Mutating a nanobody against a Lentimicrobium DUF2007 protein

The starting design is a nanobody modelled against a mostly helical face of its target, a DUF2007 domain-containing protein from Lentimicrobium. All structures and binding effects here are computed predictions, not experimental findings.

Target: MKSNSENVPVRIYSGSPWHAALLKSILEDAGIPAFLKDEYIATIAPWNAAPGGYNTTDVMVAGQDFEAGRAIAETFEQNLRNDG

Starting nanobody: QVKLQESGGGLVQPGGSLRLSCASSVPISSLVGMGWYRQAPGKQRELVAGILRNGKLYYADSVKGRFTISRDDAKNTVFLQMNSLTTEDTAVYYCNAYLLVSLRLYSYWGQGTQVTVSS

The predicted pose of the binder on its target:
């Protein structure tokens, strides 16, 4: 359900393109729609975009999913530290 | 419990090719993602290539255009084709897979296969 673009996405994770895509897949398996945003800086400030300087990707969820998404992201981050 | 077994490593001259295989004890369609990592002596383990359940691919910049990751669901195997090898590619290569169970993420690693690129 959408009404006139009121759904404001929030960031729950930022990391490499691989890890961001992996977390998005995890969230969707958990029933939480998620989106990747790795061109945000290039879109709003193209003069500041540099390929080497913007190698991070954000994982975004709807604001209503922030708490659930953040909880999963924290577990994901913890598992990444444990994997070394 | 997922068990992963790598094979295909060896000694190769610069410019040569190798194909690594990673056999999984479970259907790879049940895994969230699989990837190849490598670790040279004294260095941190680094991502080489990854493939998600939906088929999306990722490569480290240092191997892009030279390495290809692929999967064969019928054989429960993920492959890494390595072309145009250089001494910088010398490392132990590890297969890795992720499984999500009840919102818990599990990571599994193979024992590794040595790739040595030497003239």
């Amino acid at each position: 359900m959408k009404s006139n673009s009121e759904n404001v996405p929030v960031r729950i994770y930022s990391g490499s393109p691989w890890h961001a895509a992996l977390l998005k897949s995890i969230l969707e398996d958990a029933g939480i729609p998620a989106f990747l945003k790795d061109e945000y800086i290039a879109t709003i400030a193209p003069w500041n975009a540099a390929p080497g300087g913007y190698n991070t990707t954000d994982v975004m969820v709807a604001g209503q999913d922030f708490e659930a998404g953040r909880a999963i992201a924290e577990t994901f981050e913890q598992n990444l530290r444990n994997d070394g | 419990q997922v068990k992963l077994q790598e094979s295909g490593g060896g000694l190769v001259q610069p410019g040569g090719s190798l194909r690594l295989s990673c056999a999984s004890s479970v259907p790879i369609s049940s895994l969230v993602g699989m990837g190849w990592y490598r670790q040279a002596p004294g260095k941190q383990r680094e991502l080489v290539a990854g493939i998600l359940r939906n088929g999306k691919l990722y490569y480290a910049d240092s191997v892009k255009g030279r390495f290809t990751i692929s999967r064969d669901d019928a054989k429960n195997t993920v492959f890494l084709q390595m072309n145009s090898l250089t001494t910088e590619d010398t490392a132990v290569y590890y297969c890795n897979a992720y499984l999500l169970v009840s919102l818990r993420l599990y990571s599994y690693w193979g024992q590794g296969t040595q790739v040595t690129v030497s003239s």

Numbering is sequential along each chain. The nanobody's framework and CDR2 surround target Trp18, and CDR1 meets Leu22 and Ile26. CDR3 runs across Ile26 and Phe76 to Asp83. Mutated residues always belong to the binder, and their partners to the target. Each variant is compared with the template, the best design so far.

1. Problem: In CDR3, Leu105 packs against Ile26, Phe76 and Asn79, and Ser107 hydrogen-bonds to Asp83. What follows from Leu105 to Met with Ser107 to Thr? Solution: Predicted binding is improved, and this becomes the template. Met105 keeps a backbone hydrogen bond to Asn79 and reaches Leu80, while Thr107 rests against Asp83 without bonding. Flexible methionine may fit the hydrophobic patch better, but the mutations are not separated here.

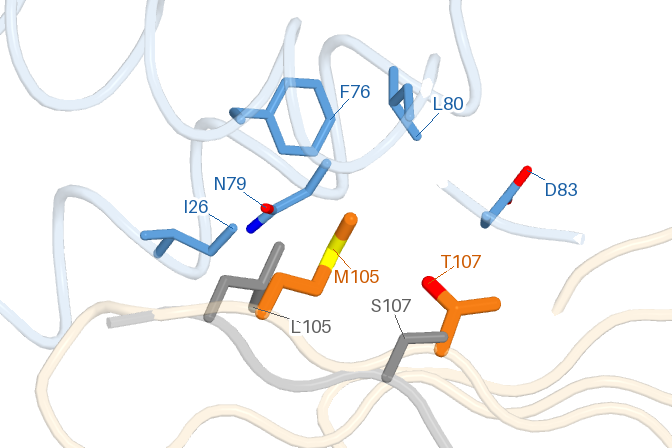
Leu105 to Met and Ser107 to Thr near Ile26, Phe76, Asn79, Leu80 and Asp83, with old side chains gray, new ones orange and target residues blue. Here and below, any dashes link polar atoms that lie close in one sampled model; the text counts only contacts that most of the models share.

2. Problem: In CDR2, Arg53 forms a salt bridge with Asp29, and Tyr58 covers Pro17, Trp18 and Ala21. How do Arg53 to Ser and Tyr58 to Met fare? Solution: Computed binding goes down sharply. The model cannot place this variant reliably, so its contacts are unknown. Serine cannot supply the salt bridge, which may account for part of the loss.

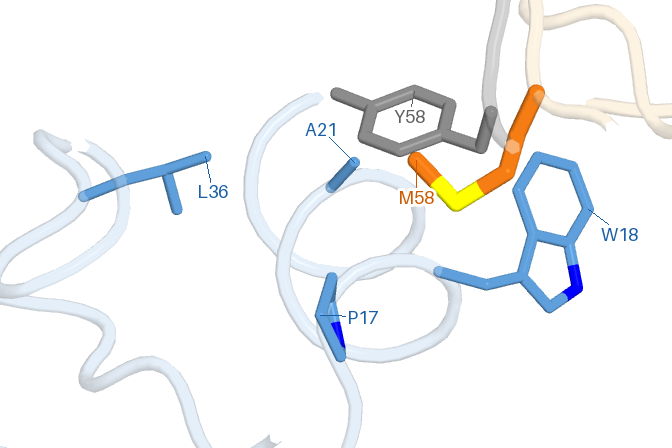
Tyr58 to Met near Pro17, Trp18, Ala21 and Leu36.

3. Problem: Tyr98 in CDR3 lies against Trp18 and Leu22. What does Tyr98 to Phe do? Solution: It is predicted to be damaging. The nanobody shifts, and Phe98 touches Leu22, Phe76 and Leu80, while binder Met105 loses Leu80. Without its hydroxyl, the ring may favor a more hydrophobic spot at the expense of the overall fit.

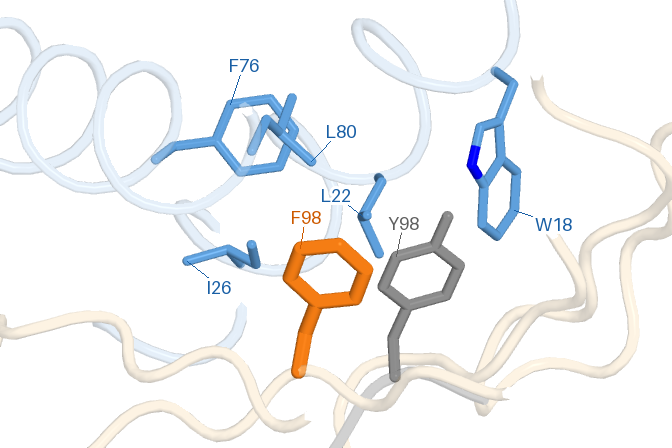
Tyr98 to Phe near Trp18, Leu22, Ile26, Phe76 and Leu80.

4. Problem: In the template, CDR1's Val32 only grazes Leu22 and Ser25. What comes of Val32 to Leu? Solution: Computed binding goes up, and the mutation is kept. Leu32 packs against Leu22, Ser25 and Ile26, probably filling space that valine is too short to occupy. Binder Trp109 also gains packing and a hydrogen bond with Asp83.

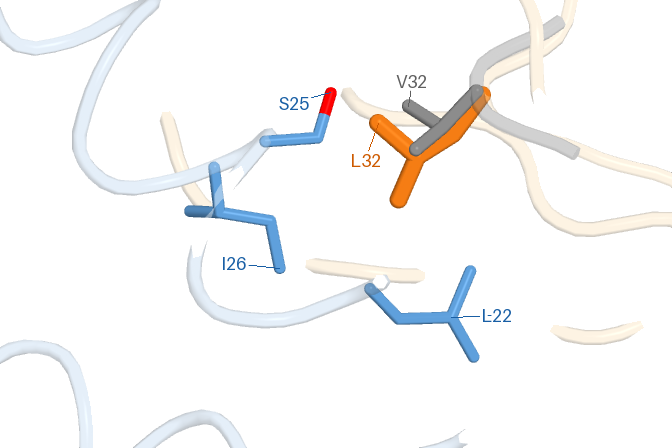
Val32 to Leu near Leu22, Ser25 and Ile26.

5. Problem: In CDR3, Leu100 sits on Ile26 and Asp29, and Arg104 brushes Thr75 and Asn79. What about Leu100 to Glu with Arg104 to Lys? Solution: Predicted binding is essentially unchanged, and the template stays. Glu100 keeps both partners but brings negative charge close to Asp29, and Lys104 remains peripheral. New packing by binder Leu103 on Ile26, Asp29 and Ile72 may offset the repulsion.

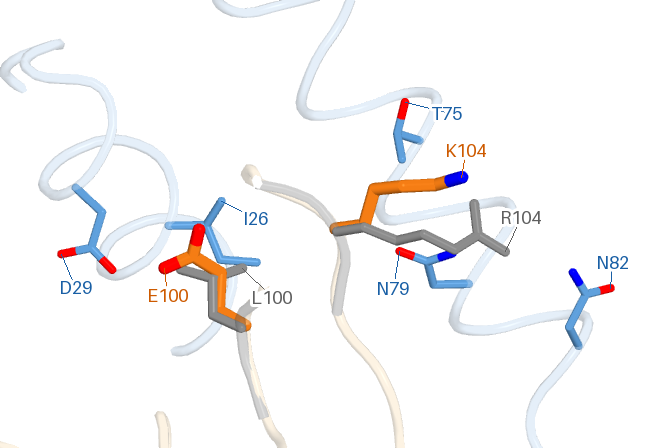
Leu100 to Glu and Arg104 to Lys near Ile26, Asp29, Thr75, Asn79 and Asn82.

6. Problem: Tyr58 covers Pro17, Trp18 and Ala21, while Met105 spans Ile26, Phe76, Asn79 and Leu80. How does Tyr58 to Trp with Met105 to Leu compare? Solution: The pair is predicted to be severely damaging. Trp58 loses Ala21, and Leu105 retains only its packing on Phe76 and Asn79. Hydrogen bonds from binder Tyr37 to Trp18 and binder Trp109 to Asp83 also disappear. The altered shapes may unseat both ends of the interface, though neither mutation can be blamed alone.

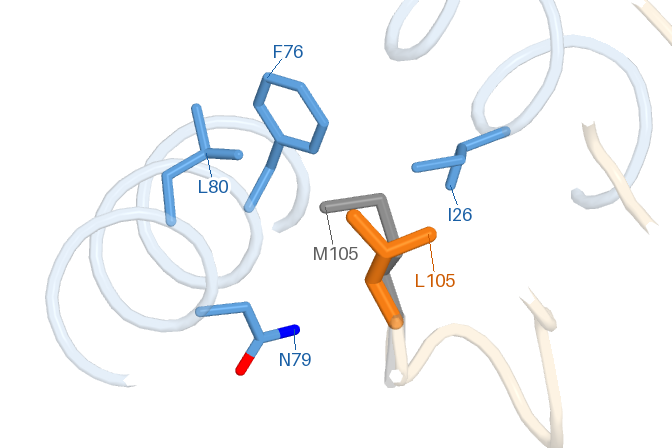
Met105 to Leu near Ile26, Phe76, Asn79 and Leu80.

7. Problem: Thr107 rests against Asp83. What is the effect of Thr107 to Ser? Solution: It is predicted to be tolerated, without gain, so threonine stays. Ser107 both touches and hydrogen-bonds to Asp83. Either small hydroxyl residue seems adequate, which suggests that Met105 drove the first variant's improvement.

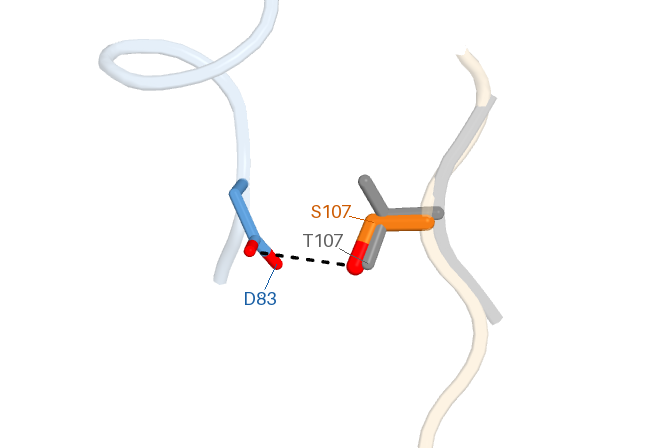
Thr107 to Ser beside Asp83.

8. Problem: Leu100 contacts Ile26 and Asp29. What happens with Leu100 to His? Solution: Predicted binding is reduced. His100 keeps both partners and adds a hydrogen bond to Asp29, but binder Leu103 leaves Ala30. The rigid ring may disturb the loop more than the bond repays.

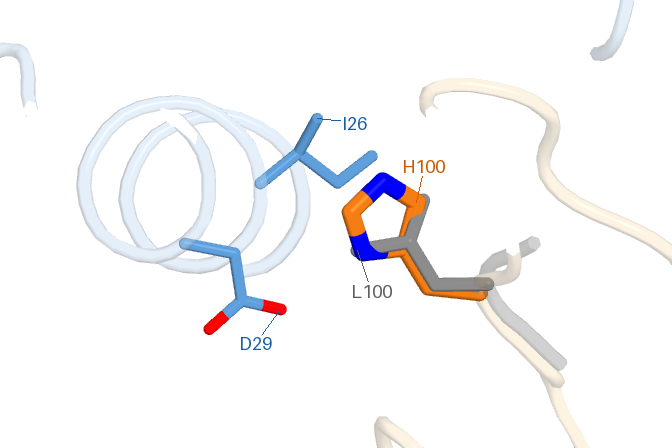
Leu100 to His near Ile26 and Asp29.

9. Problem: In CDR3, Leu103 lies on Ala30 and Thr107 on Asp83. How do Leu103 to Thr and Thr107 to Lys perform? Solution: Computed binding goes down. Lys107 makes a salt bridge with Asp83 and a hydrogen bond to the Leu80 backbone. However, Thr103 leaves Ala30 and merely skims Thr75 and Asn79, and binder Trp109 stops packing on Asp83. Lost packing may outweigh the new polar contacts, which must compete with water.

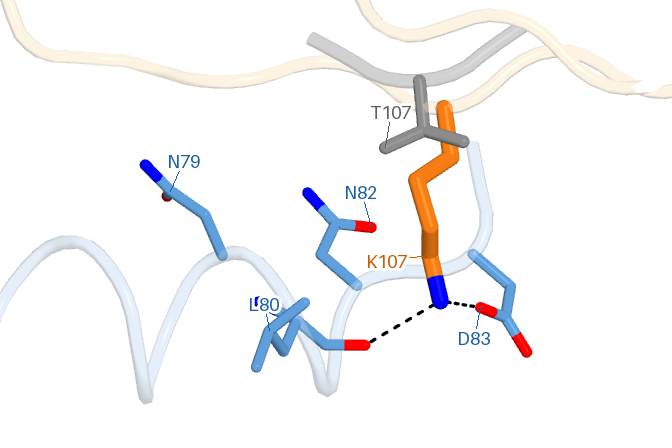
Thr107 to Lys near Asn79, Leu80, Asn82 and Asp83.

10. Problem: Arg53 now hydrogen-bonds to Ser25 as well as pairing with Asp29. What does Arg53 to Leu bring? Solution: Predicted binding is reduced. Leu53 finds no lasting contact with the target. This polar spot probably needs arginine's reach and positive charge, in keeping with the earlier serine variant.

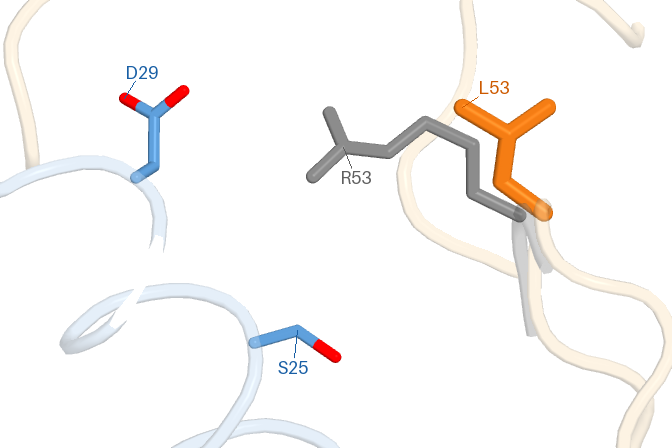
Arg53 to Leu near Ser25 and Asp29.

11. Problem: Tyr98 contacts Trp18 and Leu22, while Arg104 hardly reaches Thr75 and Asn79. What results from Tyr98 to His with Arg104 to Tyr? Solution: The pair is predicted to be advantageous, and both mutations enter the template. His98 keeps only Leu22, while Tyr104 lies against Thr75 and Asn79 and hydrogen-bonds to the latter. A broad ring with a polar tip plausibly suits this helix surface, though neither mutation is tested alone.

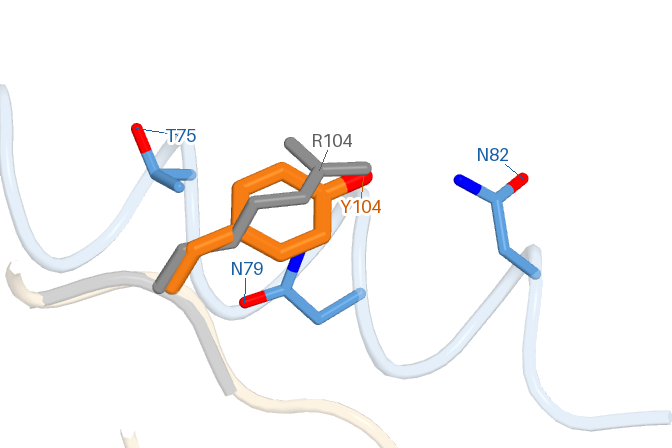
Arg104 to Tyr near Thr75, Asn79 and Asn82.

12. Problem: Lys56 in CDR2 has no persistent partner, and Leu100 sits on Ile26 and Asp29. Where do Lys56 to Ser and Leu100 to Trp lead? Solution: Computed binding goes down steeply. Ser56 also makes no stable contact, and Trp100 trades Asp29 for Phe76. Binder Tyr37 loses its bond to Trp18, and binder Leu103 leaves Ala30. Tryptophan's bulk is the likelier cause, although it is not isolated.

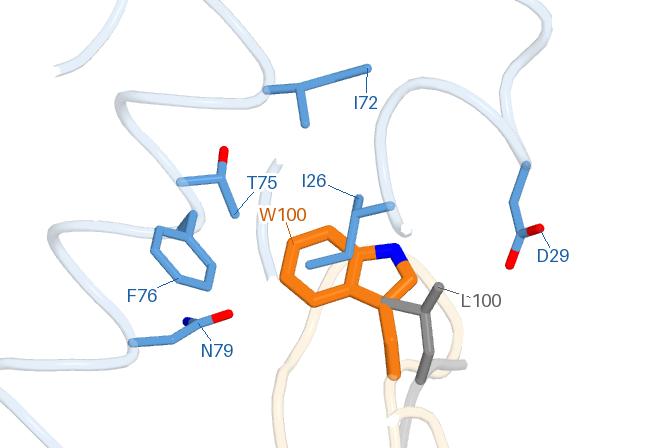
Leu100 to Trp near Ile26, Asp29, Ile72, Thr75, Phe76 and Asn79.

13. Problem: With Leu100 still on Ile26 and Asp29, how does Leu100 to Met compare? Solution: It is predicted to be damaging. Met100 touches the same residues, and binder Arg53 loses its bond to Ser25. These contacts offer no clear explanation.

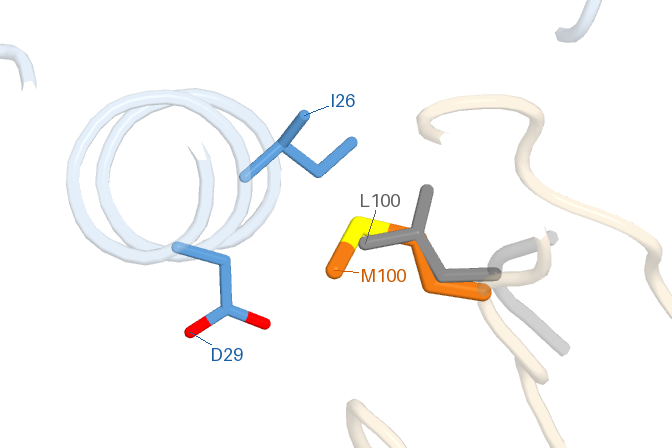
Leu100 to Met near Ile26 and Asp29.

14. Problem: Ile51 in CDR2 grazes Trp18, and His98 contacts Leu22. What follows from Ile51 to Met with His98 to Phe? Solution: Predicted binding is reduced. Met51 stays marginal, while Phe98 packs on both Trp18 and Leu22, so lost contact is not the reason. Both variants with Phe98 fare worse, hinting that this position prefers a ring with a polar group, though Met51 may contribute.

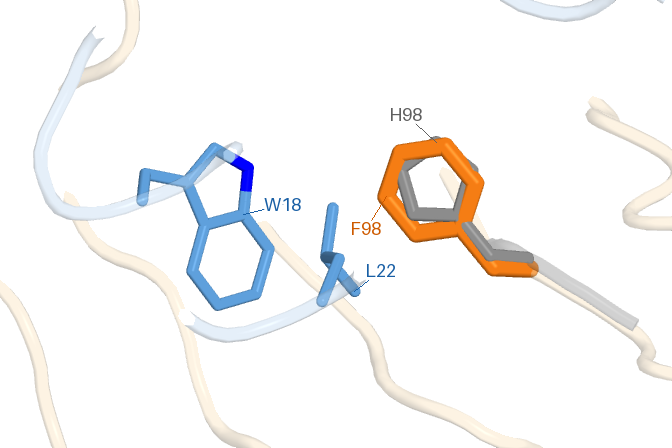
His98 to Phe near Trp18 and Leu22.

15. Problem: Tyr58 covers Pro17, Trp18 and Ala21. What does Tyr58 to Lys do? Solution: Computed binding holds about level, and tyrosine is retained. Lys58 touches only Trp18, perhaps through its hydrocarbon stem, so a ring seems dispensable here. Binder Arg53 again loses its bond to Ser25, suggesting that this bond matters less than its salt bridge.

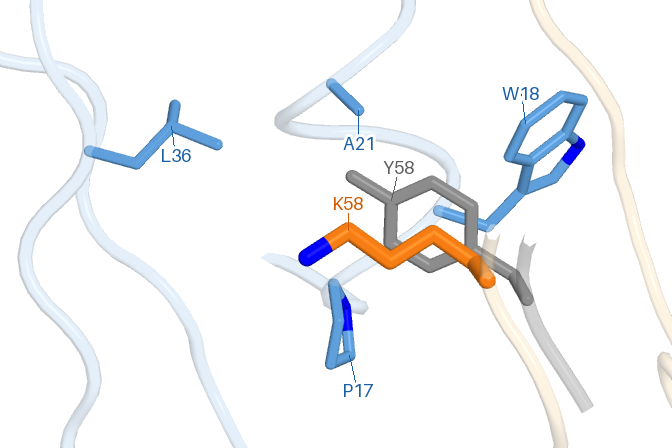
Tyr58 to Lys near Pro17, Trp18, Ala21 and Leu36.

16. Problem: Leu32 packs on Leu22 and Ile26, and CDR2's Leu52 on Trp18, Ala21 and Leu22. What comes of Leu32 to Val with Leu52 to Met? Solution: Predicted binding is greatly reduced. Val32 only skims Leu22 and Ser25, Met52 keeps leucine's partners, and binder Met105 gives up packing on Asn79 for Leu22. Undoing the earlier gain at position 32 probably explains some of the drop, while Met52's share is unknown.

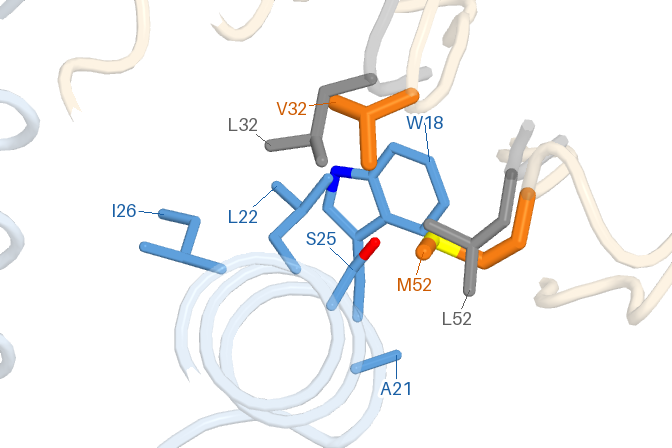
Leu52 to Met and Leu32 to Val near Trp18, Ala21, Leu22, Ser25 and Ile26.

The best design is variant 11, which carries Leu32, His98, Tyr104, Met105 and Thr107. Its predicted binding is greatly improved over the start, and its interface is modelled with confidence.

Final nanobody: QVKLQESGGGLVQPGGSLRLSCASSVPISSLLGMGWYRQAPGKQRELVAGILRNGKLYYADSVKGRFTISRDDAKNTVFLQMNSLTTEDTAVYYCNAHLLVSLYMYTYWGQGTQVTVSS

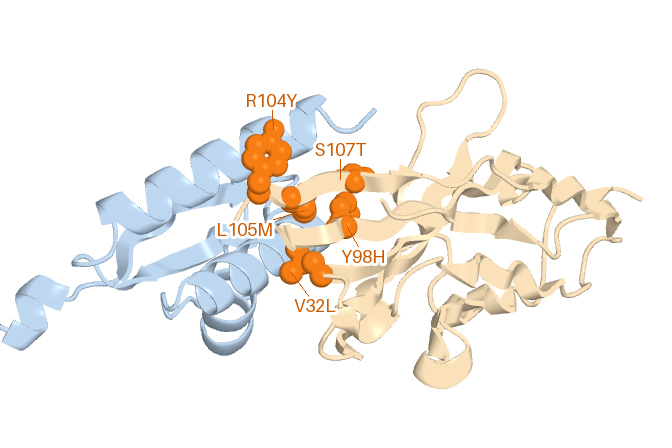
The whole final complex, with the target pale blue, the binder pale orange and side chains that differ from the start as orange spheres.

For this target, the predictions favor close hydrophobic packing over Leu22, Ile26 and Phe76, supplied by binder Leu32, Leu100 and Met105, with Leu103 on neighboring Ala30. They favor Arg53 opposite target Asp29, and His98 together with a Tyr104 that bonds to target Asn79. Binder Tyr37, Leu47, Leu52 and Tyr58 surround target Trp18, although lysine is tolerated at 58. Beside target Asp83, serine or threonine suffices at 107, alongside binder Trp109.

The predictions argue against shortening position 32, removing the arginine at 53, or placing phenylalanine at 98. They also disfavor histidine, methionine and probably tryptophan at 100. An added hydrogen bond or salt bridge brings no assured gain, especially when nearby packing is lost.